# Designing a nanobody against bacterial aspartate/glutamate leucyltransferase

The target is a bacterial aspartate/glutamate leucyltransferase.

Target sequence: MHILNRDIEFVEEGRECSYFNEQVSDIRYRYLHSCSTEQYQLMLERGWRRFGKMHFVPECKACTKCISMRIDVANYKFSKSEKRVISKNKDTKLFIRPPSITMEHLNLYDKYHKFMNEKKNWPYSPIEPNEYIKSYVDAKEEYAKEFLYVRDDKLIGVALVDVLPKSISAIYCYYDHDYQDLSIGKFSVLAQIKIAKEMKIPYIYLGYWIKDHYSMGYKESYNPFEVLKNRASLDQDTIWEKYEL

Starting nanobody, numbered sequentially along the chain: EVQLVESGGGLVQPGGSLRLSCAASGRINQIGGMAWYRQAPGKGRELVAGIRQDKSTIYADSVKGRFTISRDNAKNTLYLQMNSLRPEDTAVYYCAAGPDGGNPPGFIIPDDLFYWGQGTLVTVSS

In silico complex, binder last:
């Protein structure tokens, strides 16, 4: 039996939190067969993220440490170290296309995750093409893009990025660790800021920030930024506040 | 290659309870995630609850707090304990199974639930 046309909303409860030992993680999911630019903008403002057609937002009962954050593009000034990363990438070409899948994508994705398994003990299994499609290609809305970073005629980085009139959302980034001196992960965020400034897009959503966390705390280095203060439904107003470091 | 057989449906009054079972047989090592869907007359199938191999649980908002999904991996049996039943819960209830799907929990999506039972009717009426 095949049920293709229903959106699905549910909560997954009781899983071990990925970030804090002995904390319980609850996550609300929406699987949306389509999601308009207008609906997605409202969801982004309310802390929702996505992989493919699956949208999610934390709903942990006791913990509020996963904080939705967005970069304040209009007031953003590049630091000396950020300008150095930009300069190192002057010969890196950026191509922006609808999301796609090729053997190059799969090979680079696998290479990245093998390296992260070795370096940071991330779980690893070889990527299946269908898994890549579901996570990164399936959502075909006009805002869904991939940023392709090319150096020496070689694909060295891919970022999955949504570009909306009022938002950029950084979904995921993977890159070739043999080019680690180029800092492609960081360069991709800086490139998104430059594009947002040019297009007069006011905010970049980097997902969830966890203050003082070894792997989720780095996002505060992209300042100034704002944080979401409330868990608003789609028909309630949001409260975003400038974060004072 | 995997067979799913539901049981436990029947007629119950509002406020009552019912326990559904789904026995799995065949190539059961292909089963990771399991779910209950239901279909009321004239409506499409909707998610009721899901459960991973590690027994973490998933609930639709309409049943949360009233229904409890569980599984016995040794018996390859899925259960749905339904309490505080309402007329709106009247439907044919289907057991479904597929790979676990990882994160996000893709298995809950009907396209990833490869095996379906024939259904068991639950009627909630005074």
């Amino acid at each position: 039996m095949h049920i293709l046309n229903r959106d699905i909303e549910f909560v997954e409860e009781g899983r071990e939190c990925s970030y804090f030992n002995e904390q319980v993680s609850d996550i609300r999911y929406r699987y949306l067969h389509s999601c308009s630019t207008e609906q997605y903008q409202l969801m982004l403002e309310r802390g929702w993220r996505r992989f493919g057609k699956m949208h999610f937002v934390p709903e942990c009962k006791a913990c509020t440490k996963c904080i939705s954050m967005r970069i304040d593009v209009a007031n953003y000034k590049f630091s000396k170290s950020e300008k150095r990363v930009i300069s190192k990438n002057k010969d890196t070409k950026l191509f922006i296309r609808p999301p796609s899948i090729t053997m190059e994508h799969l090979n680079l994705y696998d290479k990245y995750h093998k390296f992260m398994n070795e370096k940071k003990n991330w779980p690893y299994s070889p990527i299946e093409p269908n898994e890549y499609i579901k996570s990164y290609v399936d959502a075909k809305e006009e805002y869904a893009k991939e940023f392709l970073y090319v150096r020496d005629d070689k694909l060295i980085g891919v970022a999955l990025v949504d570009v909306l009139p009022k938002s950029i959302s950084a979904i995921y980034c993977y890159y070739d660790h043999d080019y680690q001196d180029l800092s492609i992960g960081k360069f991709s965020v800086l490139a998104q800021i430059k594009i947002a400034k040019e297009m007069k897009i006011p905010y970049i959503y980097l997902g969830y920030w966890i203050k003082d966390h070894y792997s989720m705390g780095y996002k505060e280095s992209y300042n100034p930024f704002e944080v979401l203060k409330n868990r608003a439904s789609l028909d309630q107003d949001t409260i975003w506040e400038k974060y004072e470091l | 290659e995997v067979q799913l057989v539901e049981s436990g449906g029947g007629l119950v009054q509002p406020g009552g309870s019912l326990r559904l079972s789904c026995a799995a047989s065949g190539r059961i090592n292909q089963i990771g995630g399991m779910a209950w869907y239901r279909q009321a007359p004239g409506k499409g199938r909707e998610l009721v609850a899901g459960i991973r191999q590690d027994k973490s649980t998933i609930y639709a908002d309409s049943v949360k707090g009233r229904f409890t999904i569980s599984r016995d991996n040794a018996k390859n049996t899925l259960y749905l304990q339904m309490n505080s039943l309402r007329p709106e819960d009247t439907a044919v209830y289907y057991c479904a199974a597929g790979p676990d799907g990882g994160n996000p929990p893709g298995f809950i999506i009907p396209d990833d639930l490869f095996y379906w039972g024939q259904g068991t009717l639950v009627t909630v009426s005074s």

All structures and binding changes here are computational predictions, not measurements.

## Step 1

Problem. What does R52D+I58K do in the binder's CDR2 loop?

Solution. It gives a large predicted loss. Originally, R52 forms a salt bridge with target E12, while I58 rests against target F10 and E12. The variant cannot be reliably placed. Charge reversal and a lost hydrophobic contact are both plausible causes, but the pair does not separate them.

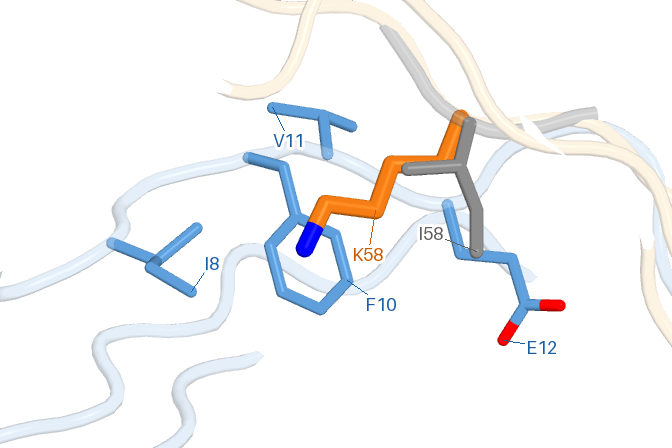
I58K is overlaid on the earlier pose near target F10 and E12, with the old side chain gray, the new one orange and target residues blue. In every panel, a dashed line is a polar contact in that particular model; the text follows the consensus of the predictions, so the two can differ.

## Step 2

Problem. How does P110A, in CDR3, compare with the starting baseline?

Solution. It underperforms in silico. P110 touches target I3, and with alanine the binding geometry becomes uncertain. Proline may contribute both a nonpolar surface and a restraint on the loop's shape.

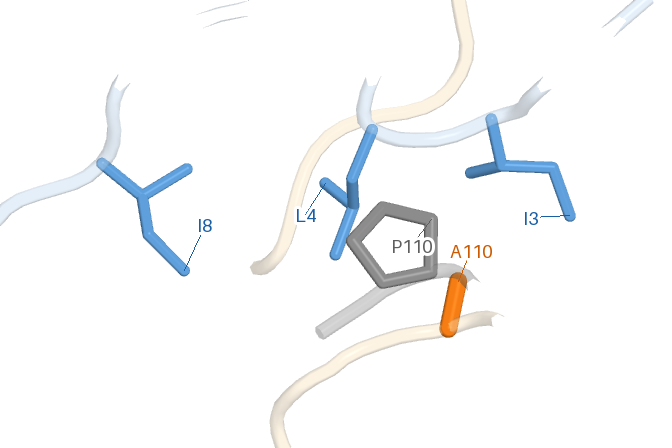
P110A is shown near target I3, L4 and I8.

## Step 3

Problem. What follows from P104V+P105L in CDR3?

Solution. A large predicted loss follows. P104 lies against target Y29 and M54, and P105 against target F10 and Y29. Although both replacements are hydrophobic, no dependable pose emerges, suggesting that ring shape or backbone rigidity matters at one or both positions.

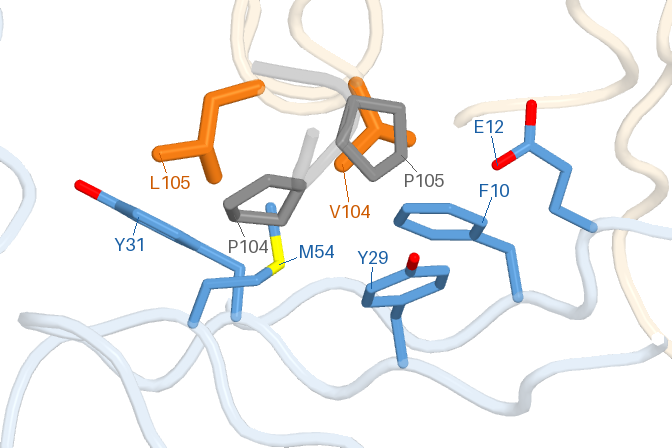
P104V+P105L is overlaid on the earlier pose beside target F10, Y29 and M54.

## Step 4

Problem. How does the CDR3 mutation I108Y fare?

Solution. It underperforms badly in silico. I108 makes a nonpolar contact with target F10. The longer, more polar tyrosine may fit that ring poorly, though the variant's placement is too uncertain to confirm this.

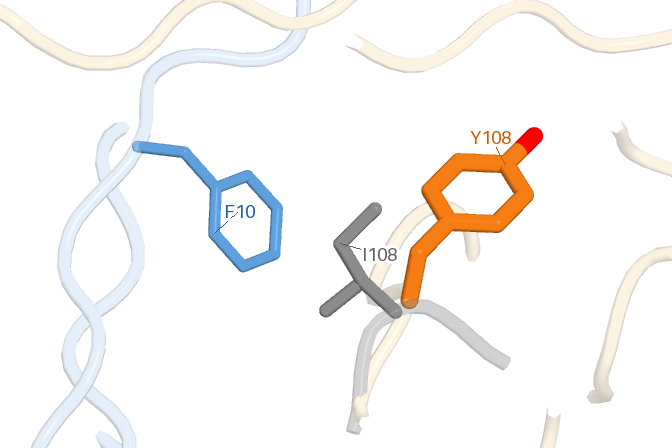
I108Y is shown beside target F10.

## Step 5

Problem. What happens when I58A+P110E alters CDR2 and CDR3 together?

Solution. The predicted loss is large, and the complex is poorly defined. Alanine removes most of the side chain that meets target F10 and E12, while glutamate puts a charge where proline meets the nonpolar target I3. Either could be responsible.

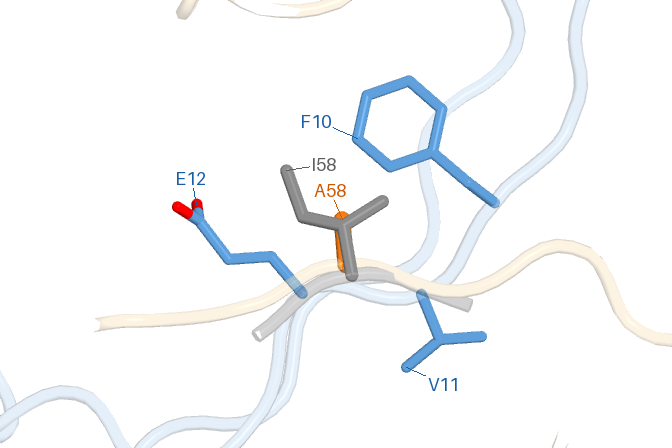
I58A is shown with target F10, V11 and E12.

## Step 6

Problem. What does R52E do on its own in CDR2?

Solution. It produces a large predicted loss. No trustworthy pose is available, but glutamate cannot replace arginine's salt bridge to target E12 and probably repels that residue. The nearby positive charge of target R15 apparently does not compensate.

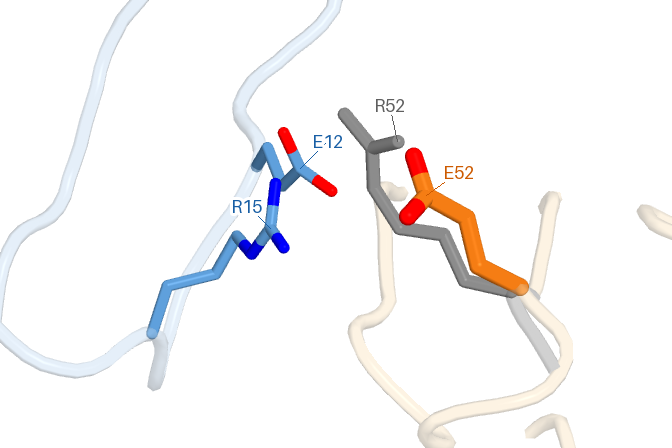
R52E is overlaid on the earlier pose near target E12 and R15.

## Step 7

Problem. How does the design respond to I109R in CDR3?

Solution. It strongly underperforms the baseline in silico. I109 sits against target Y31 and M54, a largely nonpolar patch. Burying a charge there is probably costly, although the model settles on no clear arrangement for the variant.

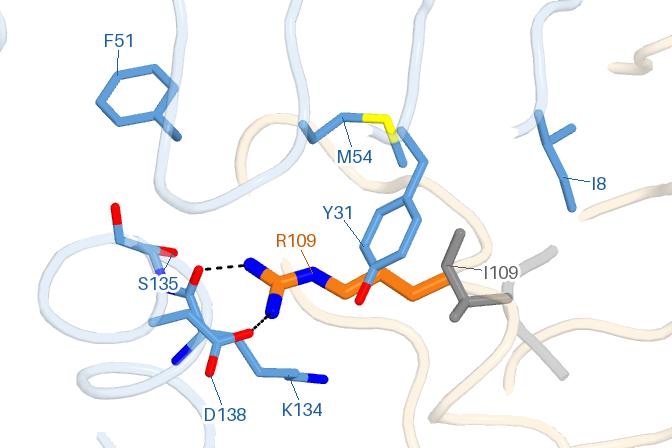
I109R is shown among target residues including Y31, M54 and K134.

## Step 8

Problem. What is the effect of T57R in CDR2?

Solution. It brings a large predicted gain and becomes the baseline. Both residues make a backbone hydrogen bond to target E13, and the only new contact brings binder K64 near the like-charged target R28. The contacts therefore do not explain the gain, though attraction between arginine and the acidic target E13 is plausible.

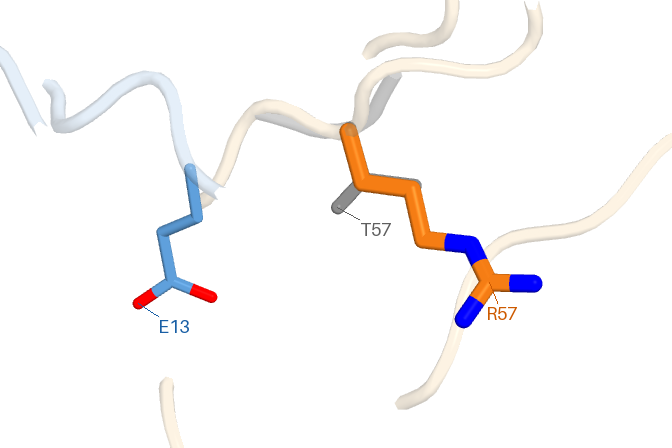
T57R is shown beside target E13.

## Step 9

Problem. With T57R in place, what does S56R+I109L do across CDR2 and CDR3?

Solution. The pair outperforms the baseline in silico, and both mutations are carried forward. R56 gives up serine's hydrogen bond to target E12 but stays against target R15. L109 keeps isoleucine's contacts with target Y31 and M54.

Elsewhere, binder Y59 now touches target E13, and two like-charge pairings disappear: binder R52 with target R15, and binder K64 with target R28. Reduced repulsion may help, but neither mutation can be credited alone.

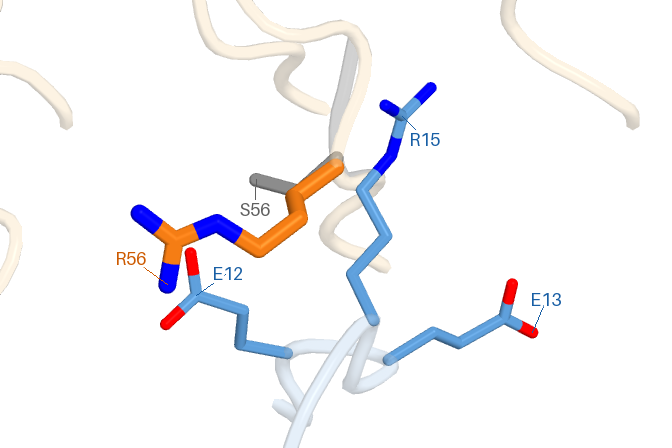
S56R is shown with target E12, E13 and R15.

## Step 10

Problem. How does R57Y in CDR2 compare with this baseline?

Solution. The result is a large predicted loss. In this baseline, R57 forms a salt bridge with target E13 as well as the backbone bond. Tyrosine keeps the backbone bond, touches that glutamate and adds a hydrogen bond to it, but carries no charge. Binder Y59 also loses its backbone bond to target V11 and its contact with target E13. The charge pair and backbone pairing appear to outweigh what tyrosine adds.

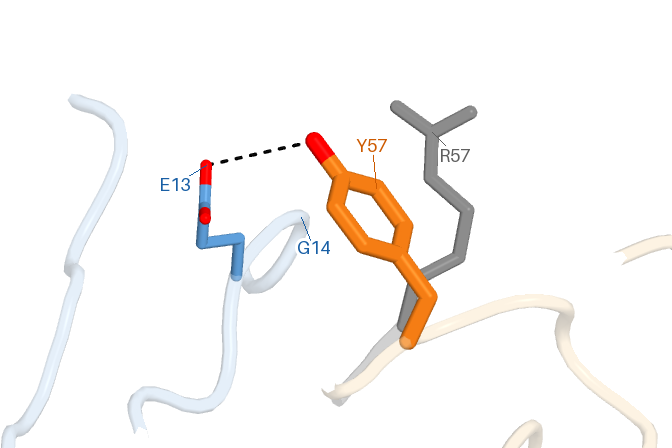
R57Y is shown near target E13 and G14.

## Step 11

Problem. What about R56Y, at the neighboring position?

Solution. It underperforms by a wide margin in silico. Tyrosine still meets target R15, and both it and binder P105 gain contact with target E12. However, binder R52 again sits close to target R15. That repulsion, or the removal of a positive charge near an acidic stretch, may explain the loss.

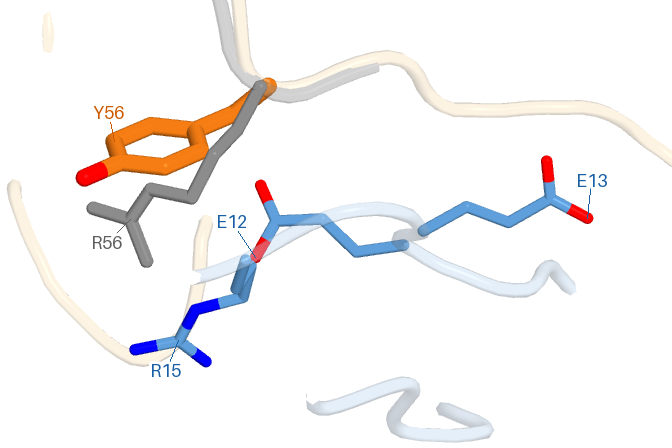
R56Y is shown with target E12, E13 and R15.

## Step 12

Problem. What does N103L do in CDR3?

Solution. It causes a large predicted loss. N103 only grazes target E12, whereas leucine contacts target S135. The salt bridge to target E12 passes from binder R52 to R56, while binder P104 loses target Y29 and binder Y59 loses target E13. A residue with little direct contact may thus help organize its neighbors.

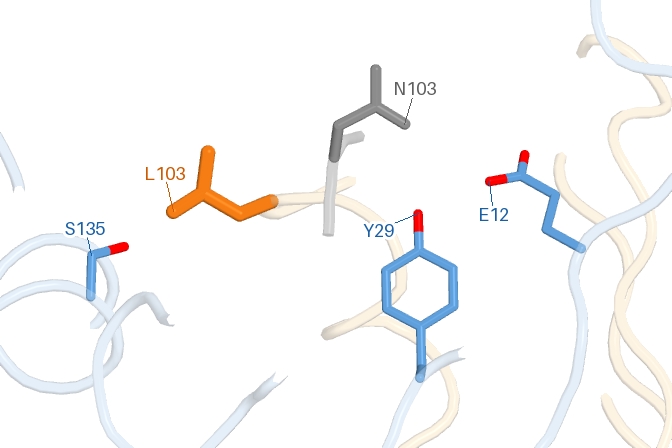
N103L is shown with target E12, Y29 and S135.

## Step 13

Problem. How does P104G in CDR3 fare?

Solution. It underperforms in silico. Proline nestles among target Y29, F51 and M54, while glycine makes no persistent contact and probably loosens the loop. New contacts from binder P105 to target M54 and binder K64 to target V11 apparently fall short of replacing it.

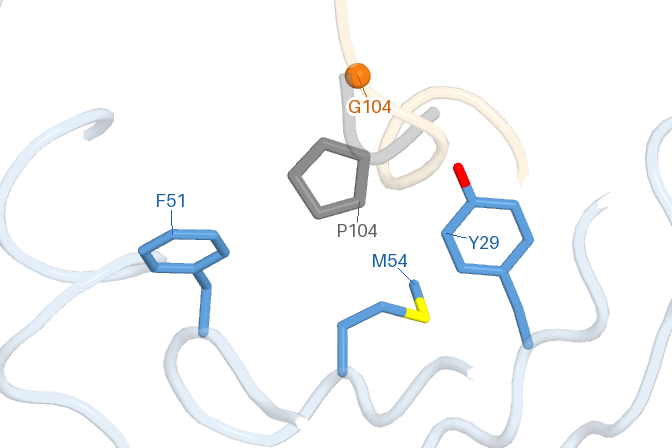
P104G is shown beside target Y29, F51 and M54.

## Step 14

Problem. What follows from G106F in the same loop?

Solution. A predicted gain follows, and the mutation joins the baseline. Glycine has no lasting contact, but phenylalanine reaches target M54, K134 and S135. Binder D112 also settles against target K134, while binder L109 loses target M54. The ring probably fills available space beside the methionine and the lysine's hydrocarbon stem.

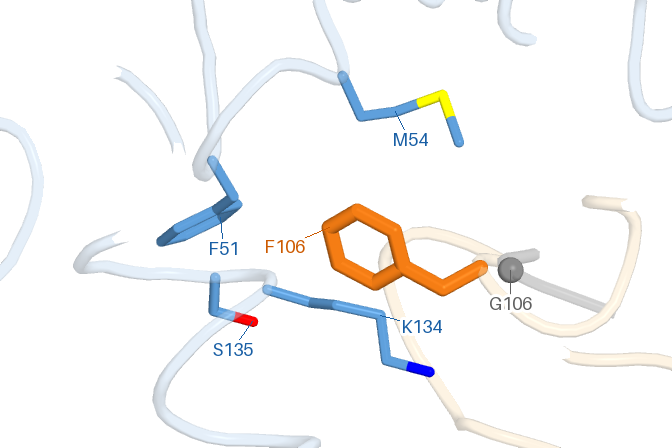
G106F is shown with target F51, M54, K134 and S135.

## Step 15

Problem. What does I58V do in CDR2?

Solution. Predicted binding is essentially unchanged, so the baseline keeps isoleucine. Valine preserves the contacts with target F10 and E12, and binder I108 picks up target I8. A slightly smaller branched hydrophobic residue seems sufficient here.

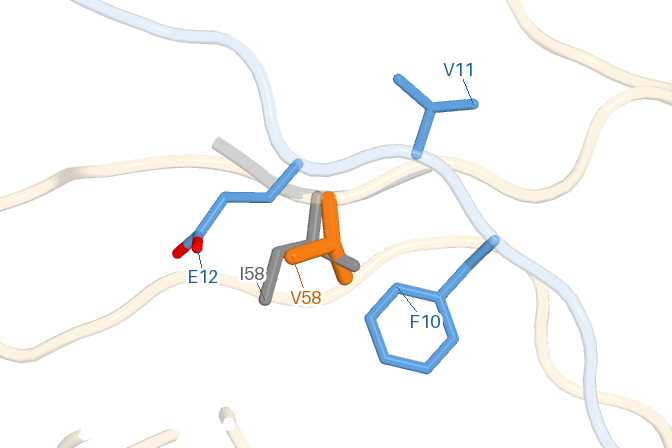
I58V is shown with target F10, V11 and E12.

## Step 16

Problem. How does I108Y in CDR3 behave on the current baseline?

Solution. It gives a predicted loss, less severe than in step 4. Tyrosine retains contact with target F10, and binder I58 gains target V11. However, binder R57 loses its salt bridge to target E13, and binder D112 no longer fits closely against target K134. Accommodating the ring may shift other parts of the interface.

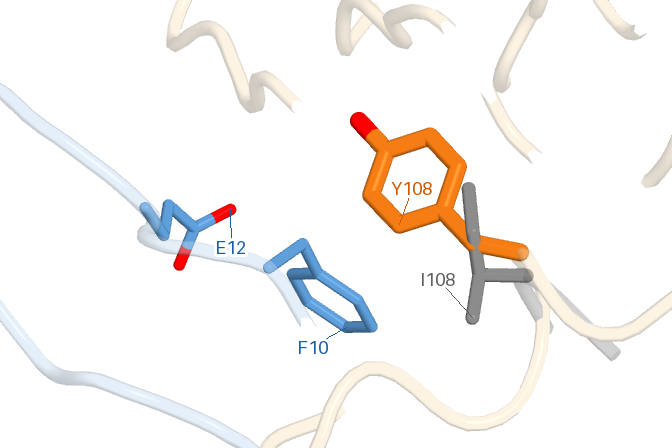
I108Y is shown near target F10 and E12.

## Step 17

Problem. What is the effect of R57K+Y59F in CDR2?

Solution. The pair roughly ties with the baseline in silico and is not adopted. K57 keeps the backbone bond to target E13 but loses the salt bridge and side-chain packing. F59 retains tyrosine's backbone bond to target V11 and its contact with target E13. Unless the mutations offset each other, this suggests that the hydroxyl is dispensable and that positive charge at binder position 57 matters more than a particular salt bridge.

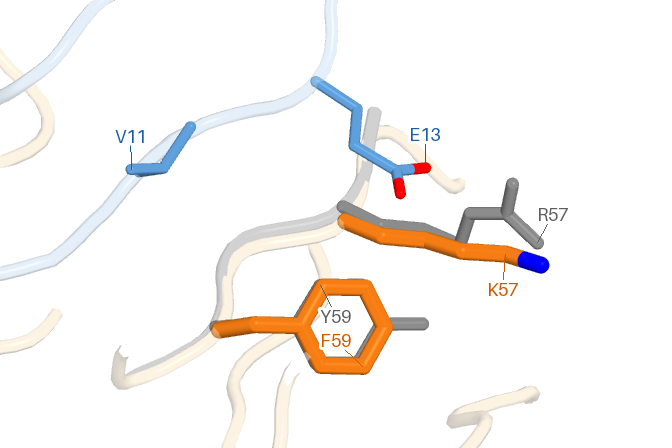
R57K+Y59F is shown beside target V11 and E13.

## What this target wants from a binder

The best design carries S56R+T57R+G106F+I109L and shows a large predicted gain over the start, with a confidently modelled interface.

Final sequence: EVQLVESGGGLVQPGGSLRLSCAASGRINQIGGMAWYRQAPGKGRELVAGIRQDKRRIYADSVKGRFTISRDNAKNTLYLQMNSLRPEDTAVYYCAAGPDGGNPPFFILPDDLFYWGQGTLVTVSS

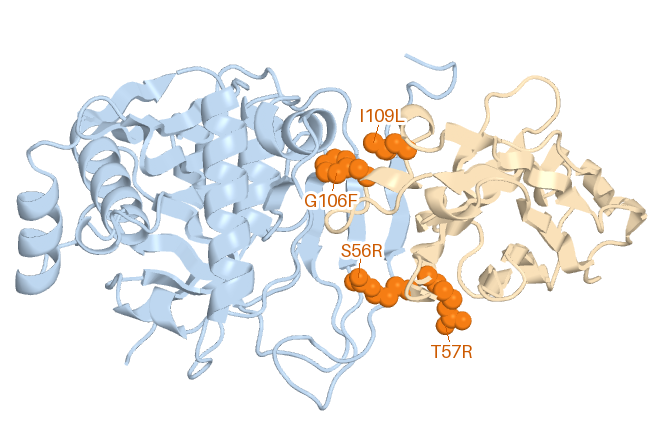
The whole final complex is shown with the target pale blue, the binder pale orange and the mutated side chains as orange spheres.

In CDR2, the predictions favor backbone pairing of binder positions 57 and 59 with target E13 and V11, supported by positive side chains. Binder R52 pairs with target E12 and binder R57 with target E13, while arginine is preferred to tyrosine at 56. Position 58 accepts isoleucine or valine against target F10. In the framework, whose contribution is untested, binder L47 meets target I8 and F10, and binder D61 and K64 form salt bridges with target R28 and D26, respectively.

In CDR3, the predictions favor a well-shaped nonpolar surface over target F10, Y29, Y31, F51 and M54. The binder supplies it with prolines at 104 and 105, phenylalanine at 106, isoleucine at 108 and an aliphatic residue at 109. Alongside these, binder P110 touches target L4, and binder D112 pairs with target K134.

The predictions disfavor binders with an acid at 52, tyrosine at 56, 57 or 108, leucine at 103, arginine at 109, or the tested replacements of the contacting prolines. Added contacts tend to help little when they displace existing charge pairs or backbone bonds.